Target, a bacterial HigA-family addiction module antidote protein: MSEDRLDPIHPGDILLEEFLAPLGISQNRLARALDVPVSRVAGIVKGERAVTADTALRLAQFFGTSAEMWLGLQSDYDLRVARRAAGEAIRTRIRPLAA

Starting antibody Fv: VH: EVQLVESGGGLVQPGGSLRLSCAASGFKVRLSNINWVRQAPGKGLEWVGEIRFDPGGGTTHYAESVKGRFTISRDDSKNSLYLQMNSLKTEDTAVYYCARMPHPFGPPGIQPKIKYPWGQGTTVTVSS VL: DIVMTQTPLSLSVTPGQPASISCKSSQSLLDSDGRNSLNWVLQKPGQSPQRLIYEATYRSSGVPDRFSGSGSGTDFTLKISRVEAEDVGVYYCMQTLGLITFGQGTKLEIK

Modelled complex:
């Protein structure tokens, strides 16, 4: 009954489920609208590719969101993945700065 | 189709327990703000609690009247939400609704195609 | 908690006439983006609630244009330009800035 195995939420999940699906926008349509290769959009939606600042600005322009929203979601995802992968090792190898 | 369906209501004695379910279709509960709202017979709407979307998982909040007795949980594999109600009181008698609410990580609120449904409700009666 | 106060609590209207419902909040409902976190919800007899207005002024999908919302900050109004028989029910204002709270409800009846 542990919930600590929940996968971190990639910005691509939000893009697919909260934007593309409910608005009826295909990945091909989005790629054309953003002026980017469709492979960039597909990679983000699959969670294989990060939302960069450039992509965040394009998404913000097209959807009327802030770019900071997309980058914040990516930053949170990156931190959670990194903590899961290396958090214990970092905690034991890096000594806190003493007062 | 975007919808929510509640189930699990029934008759229970004071001090008893009951678990309500809220099944979602057409959207993902793990990416959503979902709220429980109740309505006592002949009364207005009263917020009970929520599970709020958070990039690292869900956070829950409760009305003071139910805090410590009610627990909201989520099963992402079944795309469902649950309200576990313990130590029930006669004052908890109501129709219970689940409702989807906007969150800041979705399209701006001028996108009319986004639906935020309420379920049809399930009735809980707490009586001796 | 943010207290929501509705007036009137009951309203009886001749079909075809306008109706107006007021909602006041105990604190501003403007969020950090300057948007009002105020919704109007209708519960028709025997039905579950449905959202009519969001962000104080925007109609939800499928809501007729005879419904309009106005106001900002702490004072909000729902207007129905021409009441129809199908508009009967209880109208609630609902804020989503903090933990959700509702007004007391306004029962609309046809006379």

The site was mostly helical, with nonpolar I9, I14, F19, P22, L23, M69 and L73 alongside acidic D13, E17, E18 and D76. The antibody met it through its three heavy-chain CDR loops. Antibody residues carry HC (heavy chain) or LC (light chain) and are numbered sequentially along each chain; unprefixed residues are the target's. All structures and binding outcomes were computed, and none was measured. Each variant was built on and compared with the best design so far, called the reference.

The first variant was HC K28→H + HC P55→F. The CDR-H1 lysine had rested against E17, and the CDR-H2 proline against L73 and D76. The pair was predicted to diminish binding sharply. No reliable pose emerged, so neither replacement could be singled out.

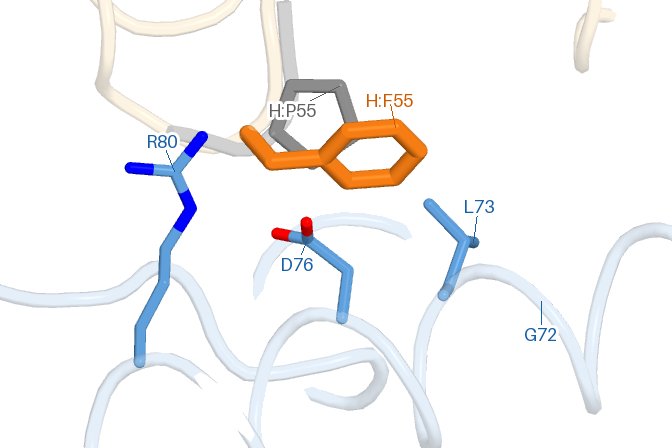
HC P55→F, with the old side chain in gray, the new one in orange and target G72, L73, D76 and R80 in blue. Throughout, dashed lines are the polar contacts of just the one model drawn; only those that persist from model to model count as bonds in the text.

HC F105→W changed a CDR-H3 residue that lay against M69 and L73. Predicted binding rose, and the variant became the reference. Tryptophan kept M69 and reached I14 and F19, suggesting that its larger ring filled this nonpolar patch better. HC F53 took over L73, HC P55 gained a backbone hydrogen bond with I9 and HC K113 met L23, while HC K28 left E17.

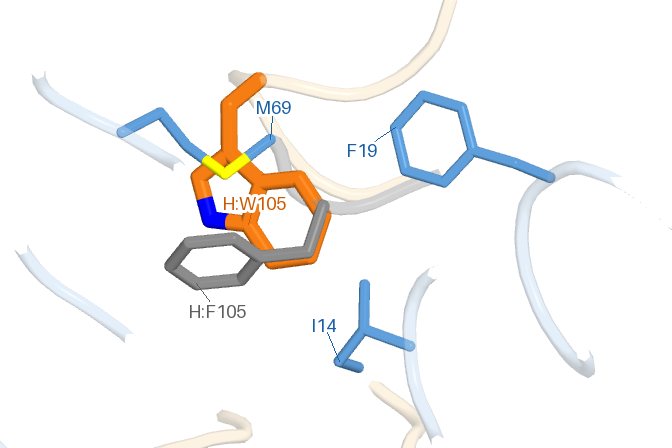
HC F105→W with target I14, F19 and M69, the old binder superimposed on the new pose.

In HC P55→W + HC G57→F, the proline had made the I9 backbone bond and touched L73 and D76, while the glycine had grazed L6. This variant was predicted to diminish binding. Tryptophan retained L73 and D76 and phenylalanine reached R80, but the backbone bond disappeared, a loss that may have outweighed the added packing.

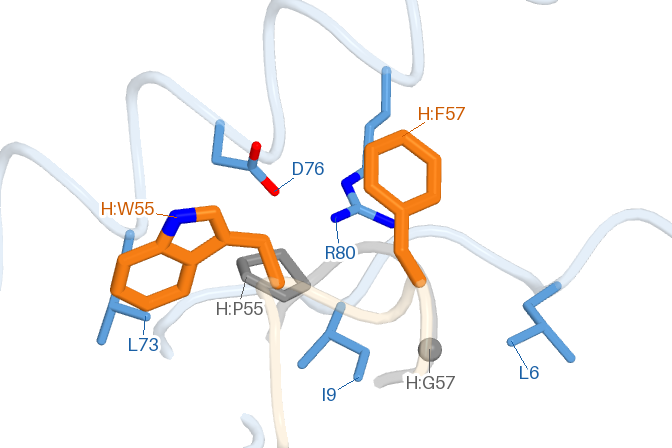
HC P55→W + HC G57→F with target L6, I9, L73, D76 and R80.

HC F53→P replaced a CDR-H2 ring in contact with I9, I14 and L73. Modelled binding fell. Proline only brushed I9, HC P55 lost its backbone bond and HC W105 lost F19. A few contacts formed elsewhere, but they apparently could not make up for a ring spanning the nonpolar surface.

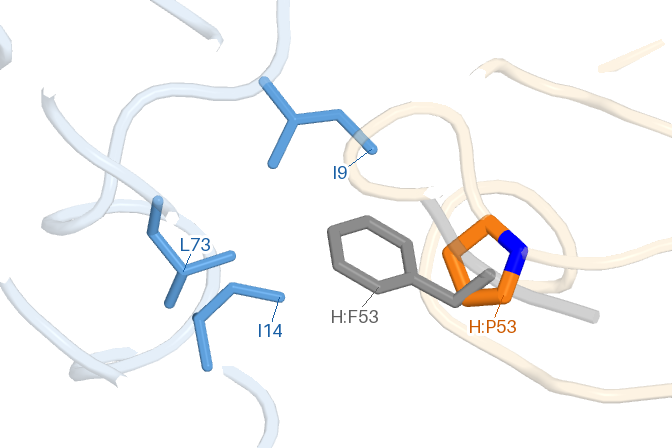
HC F53→P with target I9, I14 and L73.

HC G56→Y + LC R35→P altered two peripheral residues: the glycine had skimmed L6 and R80, and the CDR-L1 arginine G64. A large drop in binding was predicted. Tyrosine leaned on R80 and proline made no stable contact, while the salt bridge from HC R30 to D13 and the HC P55 backbone bond were lost. Either replacement could have disturbed the loops.

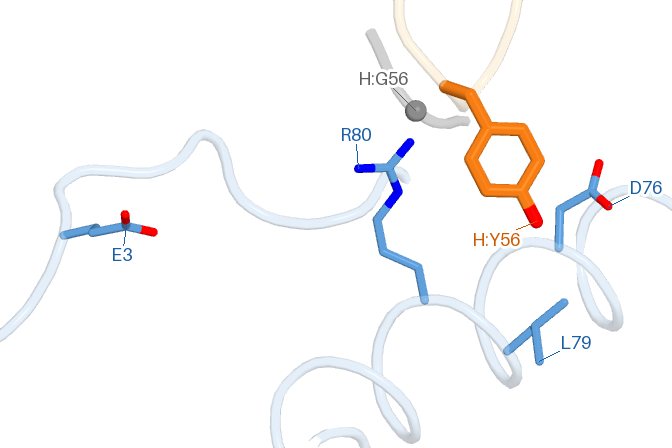
HC G56→Y with target E3, D76, L79 and R80.

HC K113→A shortened a CDR-H3 side chain that rested on L23. Predicted binding was essentially unchanged, and the reference kept its lysine. Alanine only grazed P22 and L23, so the lysine's contact probably contributed little.

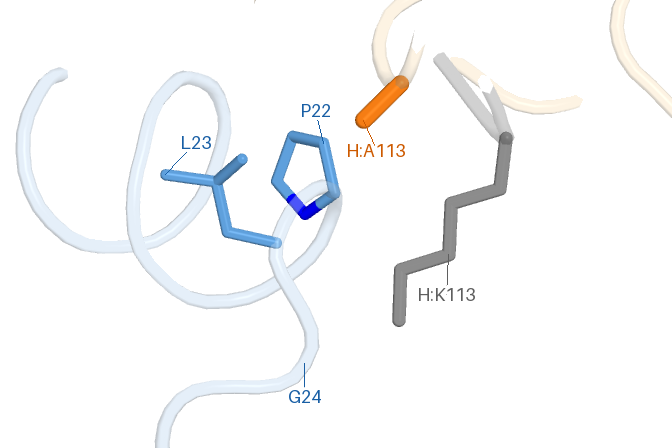
HC K113→A with target P22, L23 and G24.

HC L31→I reshaped a CDR-H1 residue nestled among I9, D13, I14, E17 and E18. The replacement was predicted to diminish binding. Isoleucine kept all of these except D13. It matches leucine in size but branches closer to the backbone, which probably suited this spot less well.

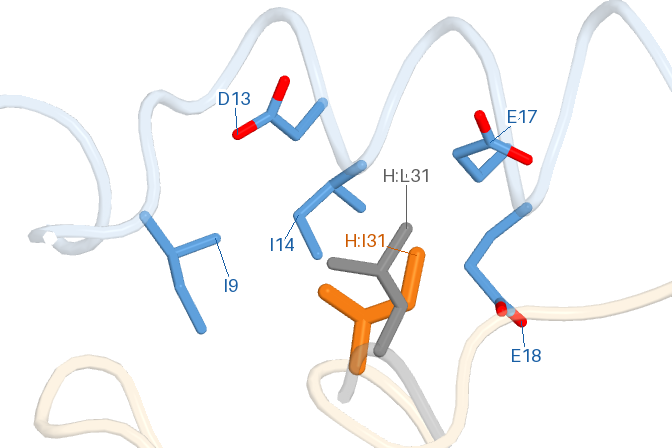
HC L31→I with target I9, D13, I14, E17 and E18.

HC P55→L + HC I114→A replaced the proline that engaged I9, L73 and D76, and a CDR-H3 isoleucine lying on P22. Computed binding weakened. Leucine touched the same residues without the backbone bond, and alanine still met P22. HC W105 gained a hydrogen bond to E18, but HC L31 lost I14 and E18, and HC F53 lost L73. This loosening may explain the decline, though it could not be assigned to one replacement.

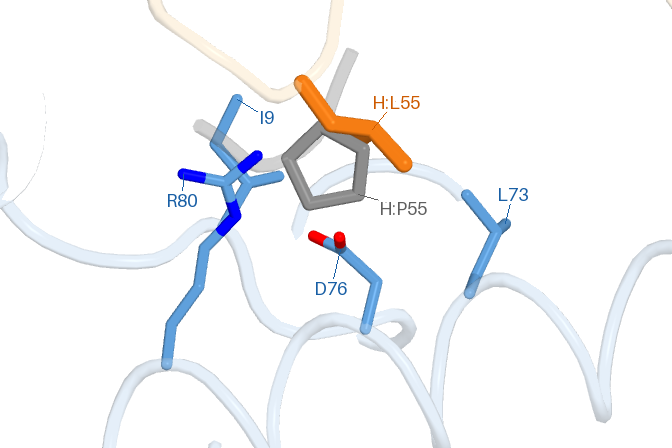
HC P55→L with target I9, L73, D76 and R80.

HC P112→G + LC T57→S involved CDR-H3 and CDR-L2 residues with no persistent target contact. Together they were predicted to boost binding, and both joined HC W105 in the reference. Neither new residue engaged the target; elsewhere, HC K28 regained E17 and HC P55 left L73. The contacts did not explain the gain or show which replacement mattered.

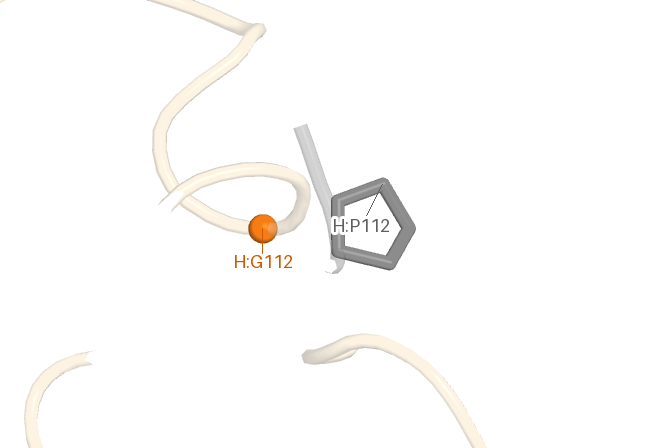
HC P112→G, with no target residue near enough to draw.

In HC P55→Y + HC P104→E, the first proline had bonded to the I9 backbone and touched D76, while the second, in CDR-H3, had no stable partner. Binding was predicted to decline. Tyrosine lay against L73 and D76 without the backbone bond, and glutamate found no partner. The missing bond, a looser loop or added negative charge near an acidic site could each have contributed.

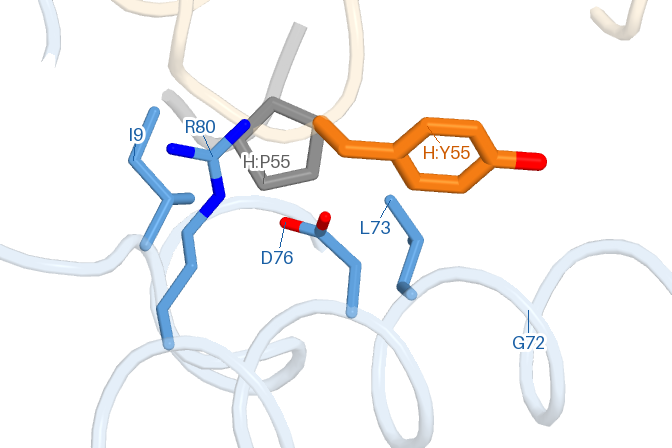
HC P55→Y with target I9, G72, L73, D76 and R80.

HC D54→K reversed the charge of a CDR-H2 residue in light contact with I9 and R80. Predicted binding fell steeply. Lysine made no lasting contact, the antibody shifted on the target and HC L31 lost E18. Repulsion between the lysine and R80 was a plausible cause.

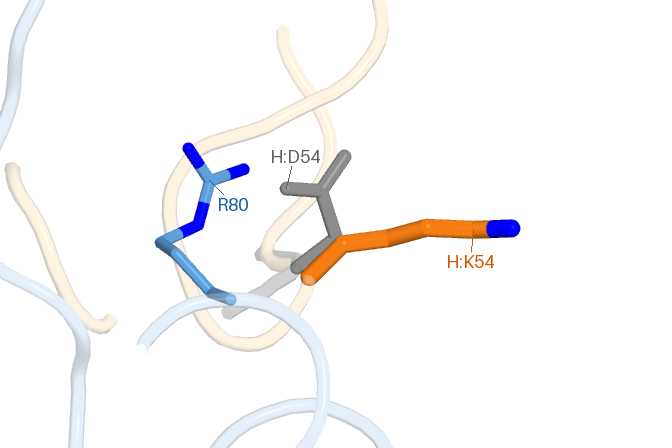
HC D54→K with target R80.

HC G56→Y, now alone, replaced a glycine that skimmed E3, L6 and R80. It was predicted to diminish binding. Tyrosine settled against R80, which gained a hydrogen bond to the HC P55 backbone but also lay near the like-charged HC R30. The rigid ring may have fitted this turn poorly. The steeper loss seen with LC R35→P hinted at an added cost from that replacement, although the references differed.

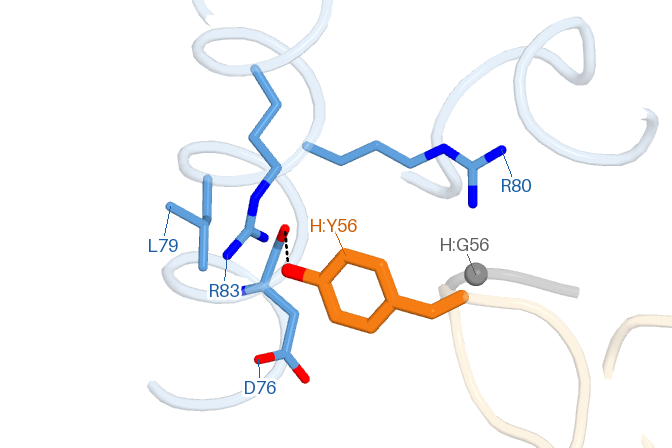
HC G56→Y with target D76, L79, R80 and R83.

HC L31→F + HC R100→T changed the leucine among I9, D13, I14, E17 and E18, and a CDR-H3 arginine salt-bridged to E18. Modelled binding dropped. Phenylalanine preserved the leucine's contacts, but threonine had no steady partner and HC F53 lost L73. The broken salt bridge was a likely cost, though the bulkier ring could have shared the blame.

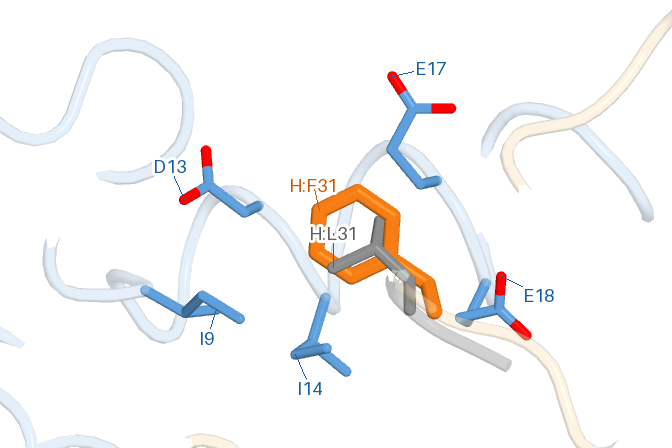
HC L31→F with target I9, D13, I14, E17 and E18.

HC L31→R put a charge where leucine had touched both nonpolar I9 and I14 and acidic D13, E17 and E18. It was predicted to diminish binding greatly. Arginine formed salt bridges with D13 and E18 but gave up I9, while HC R100 lost its own bridge to E18 and HC K28 left E17. The new charge seemed to compete for an acid that was already paired, at the expense of nonpolar packing.

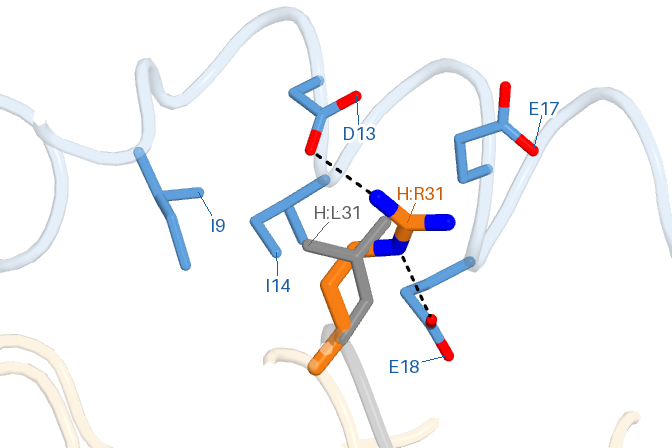
HC L31→R with target I9, D13, I14, E17 and E18.

In HC G56→H + HC W105→K, the glycine had brushed E3, L6 and R80, and the tryptophan had covered I14, F19 and M69. A severe loss of binding was predicted, and the pose was too uncertain to interpret. Burying lysine in a nonpolar patch would probably be costly, but its effect was not separated from the histidine's.

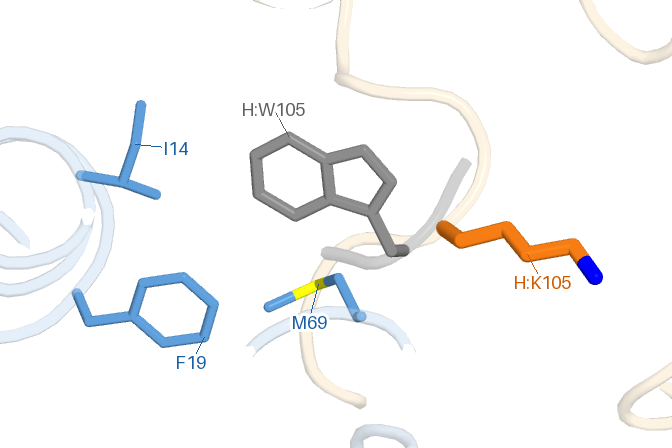
HC W105→K with target I14, F19 and M69.

HC G56→Q added a polar side chain at the glycine bordering E3, L6 and R80. Predicted binding held level, and the reference stood. Glutamine lightly touched E3, D76, R80 and R83, and HC R30 gained a salt bridge with E3. As with tyrosine, R80 bonded to the HC P55 backbone and lay near HC R30. Glutamine's flexibility, or the extra bridge, may explain why it was better tolerated.

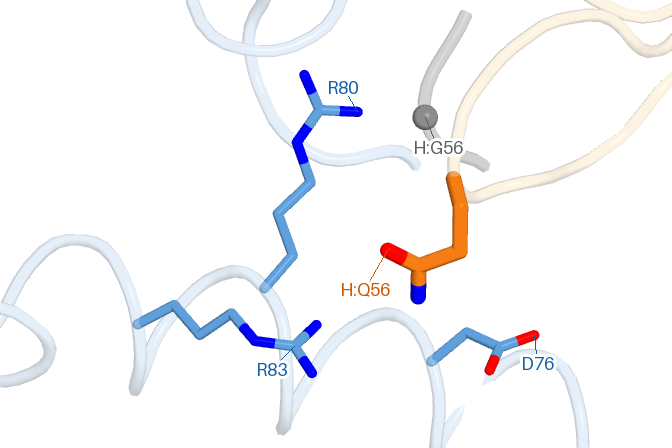
HC G56→Q with target D76, R80 and R83.

HC G106→M replaced a CDR-H3 glycine that only grazed T65. The variant was predicted to boost binding greatly and became the reference. Methionine lay against F19, while HC P107 gained T65 and HC P55 regained L73. The flexible, nonpolar side chain probably extended the hydrophobic contact made by neighbouring HC W105.

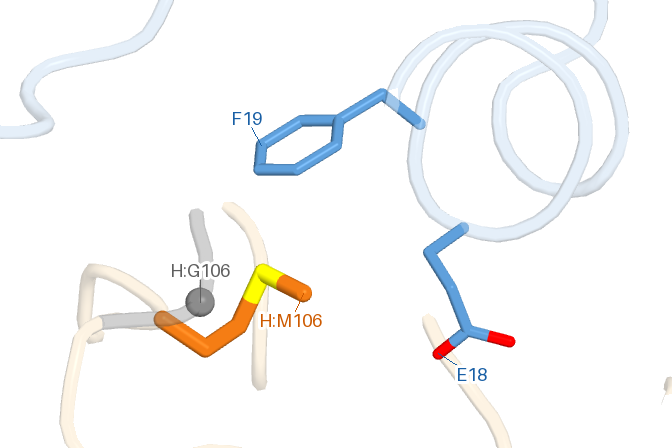
HC G106→M with target E18 and F19.

The best design overall carried HC F105→W + HC G106→M + HC P112→G + LC T57→S and was predicted to bind far better than the start, with a confidently modelled interface.

Its sequence: VH: EVQLVESGGGLVQPGGSLRLSCAASGFKVRLSNINWVRQAPGKGLEWVGEIRFDPGGGTTHYAESVKGRFTISRDDSKNSLYLQMNSLKTEDTAVYYCARMPHPWMPPGIQGKIKYPWGQGTTVTVSS VL: DIVMTQTPLSLSVTPGQPASISCKSSQSLLDSDGRNSLNWVLQKPGQSPQRLIYEASYRSSGVPDRFSGSGSGTDFTLKISRVEAEDVGVYYCMQTLGLITFGQGTKLEIK

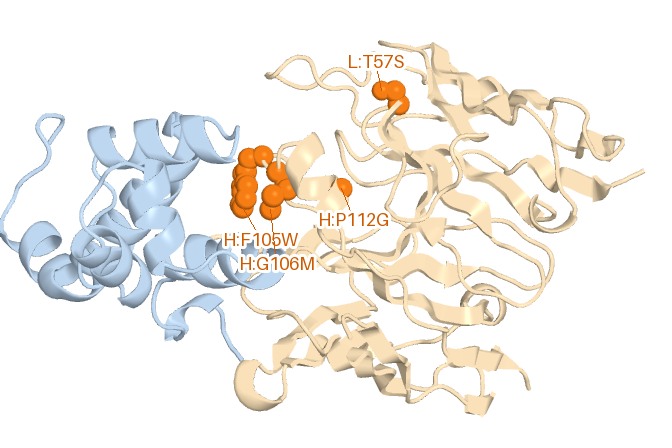
The final complex, with the target in pale blue, the antibody in pale orange and side chains that differ from the start as orange spheres.

The predictions favored broad nonpolar coverage of I9, I14, F19, M69 and L73: leucine at HC 31, phenylalanine at HC 53, tryptophan at HC 105 and methionine at HC 106, with HC I110 and HC I114 extending the contact to F63, L23 and P22. Around this core they favored complementary polar partners, with salt bridges from HC R30 to D13, HC R100 to E18 and HC D54 to R80, and a hydrogen bond from HC H103 to E18. HC G112 and LC S57 were favored as a pair, for unclear reasons. Proline appeared preferable at HC 55, although every alternative came with a second replacement. Alanine at HC 113 and glutamine at HC 56 were tolerated. The predictions argued against isoleucine or arginine at HC 31, proline at HC 53, lysine at HC 54 and tyrosine at HC 56, and against new salt bridges that displace existing ones.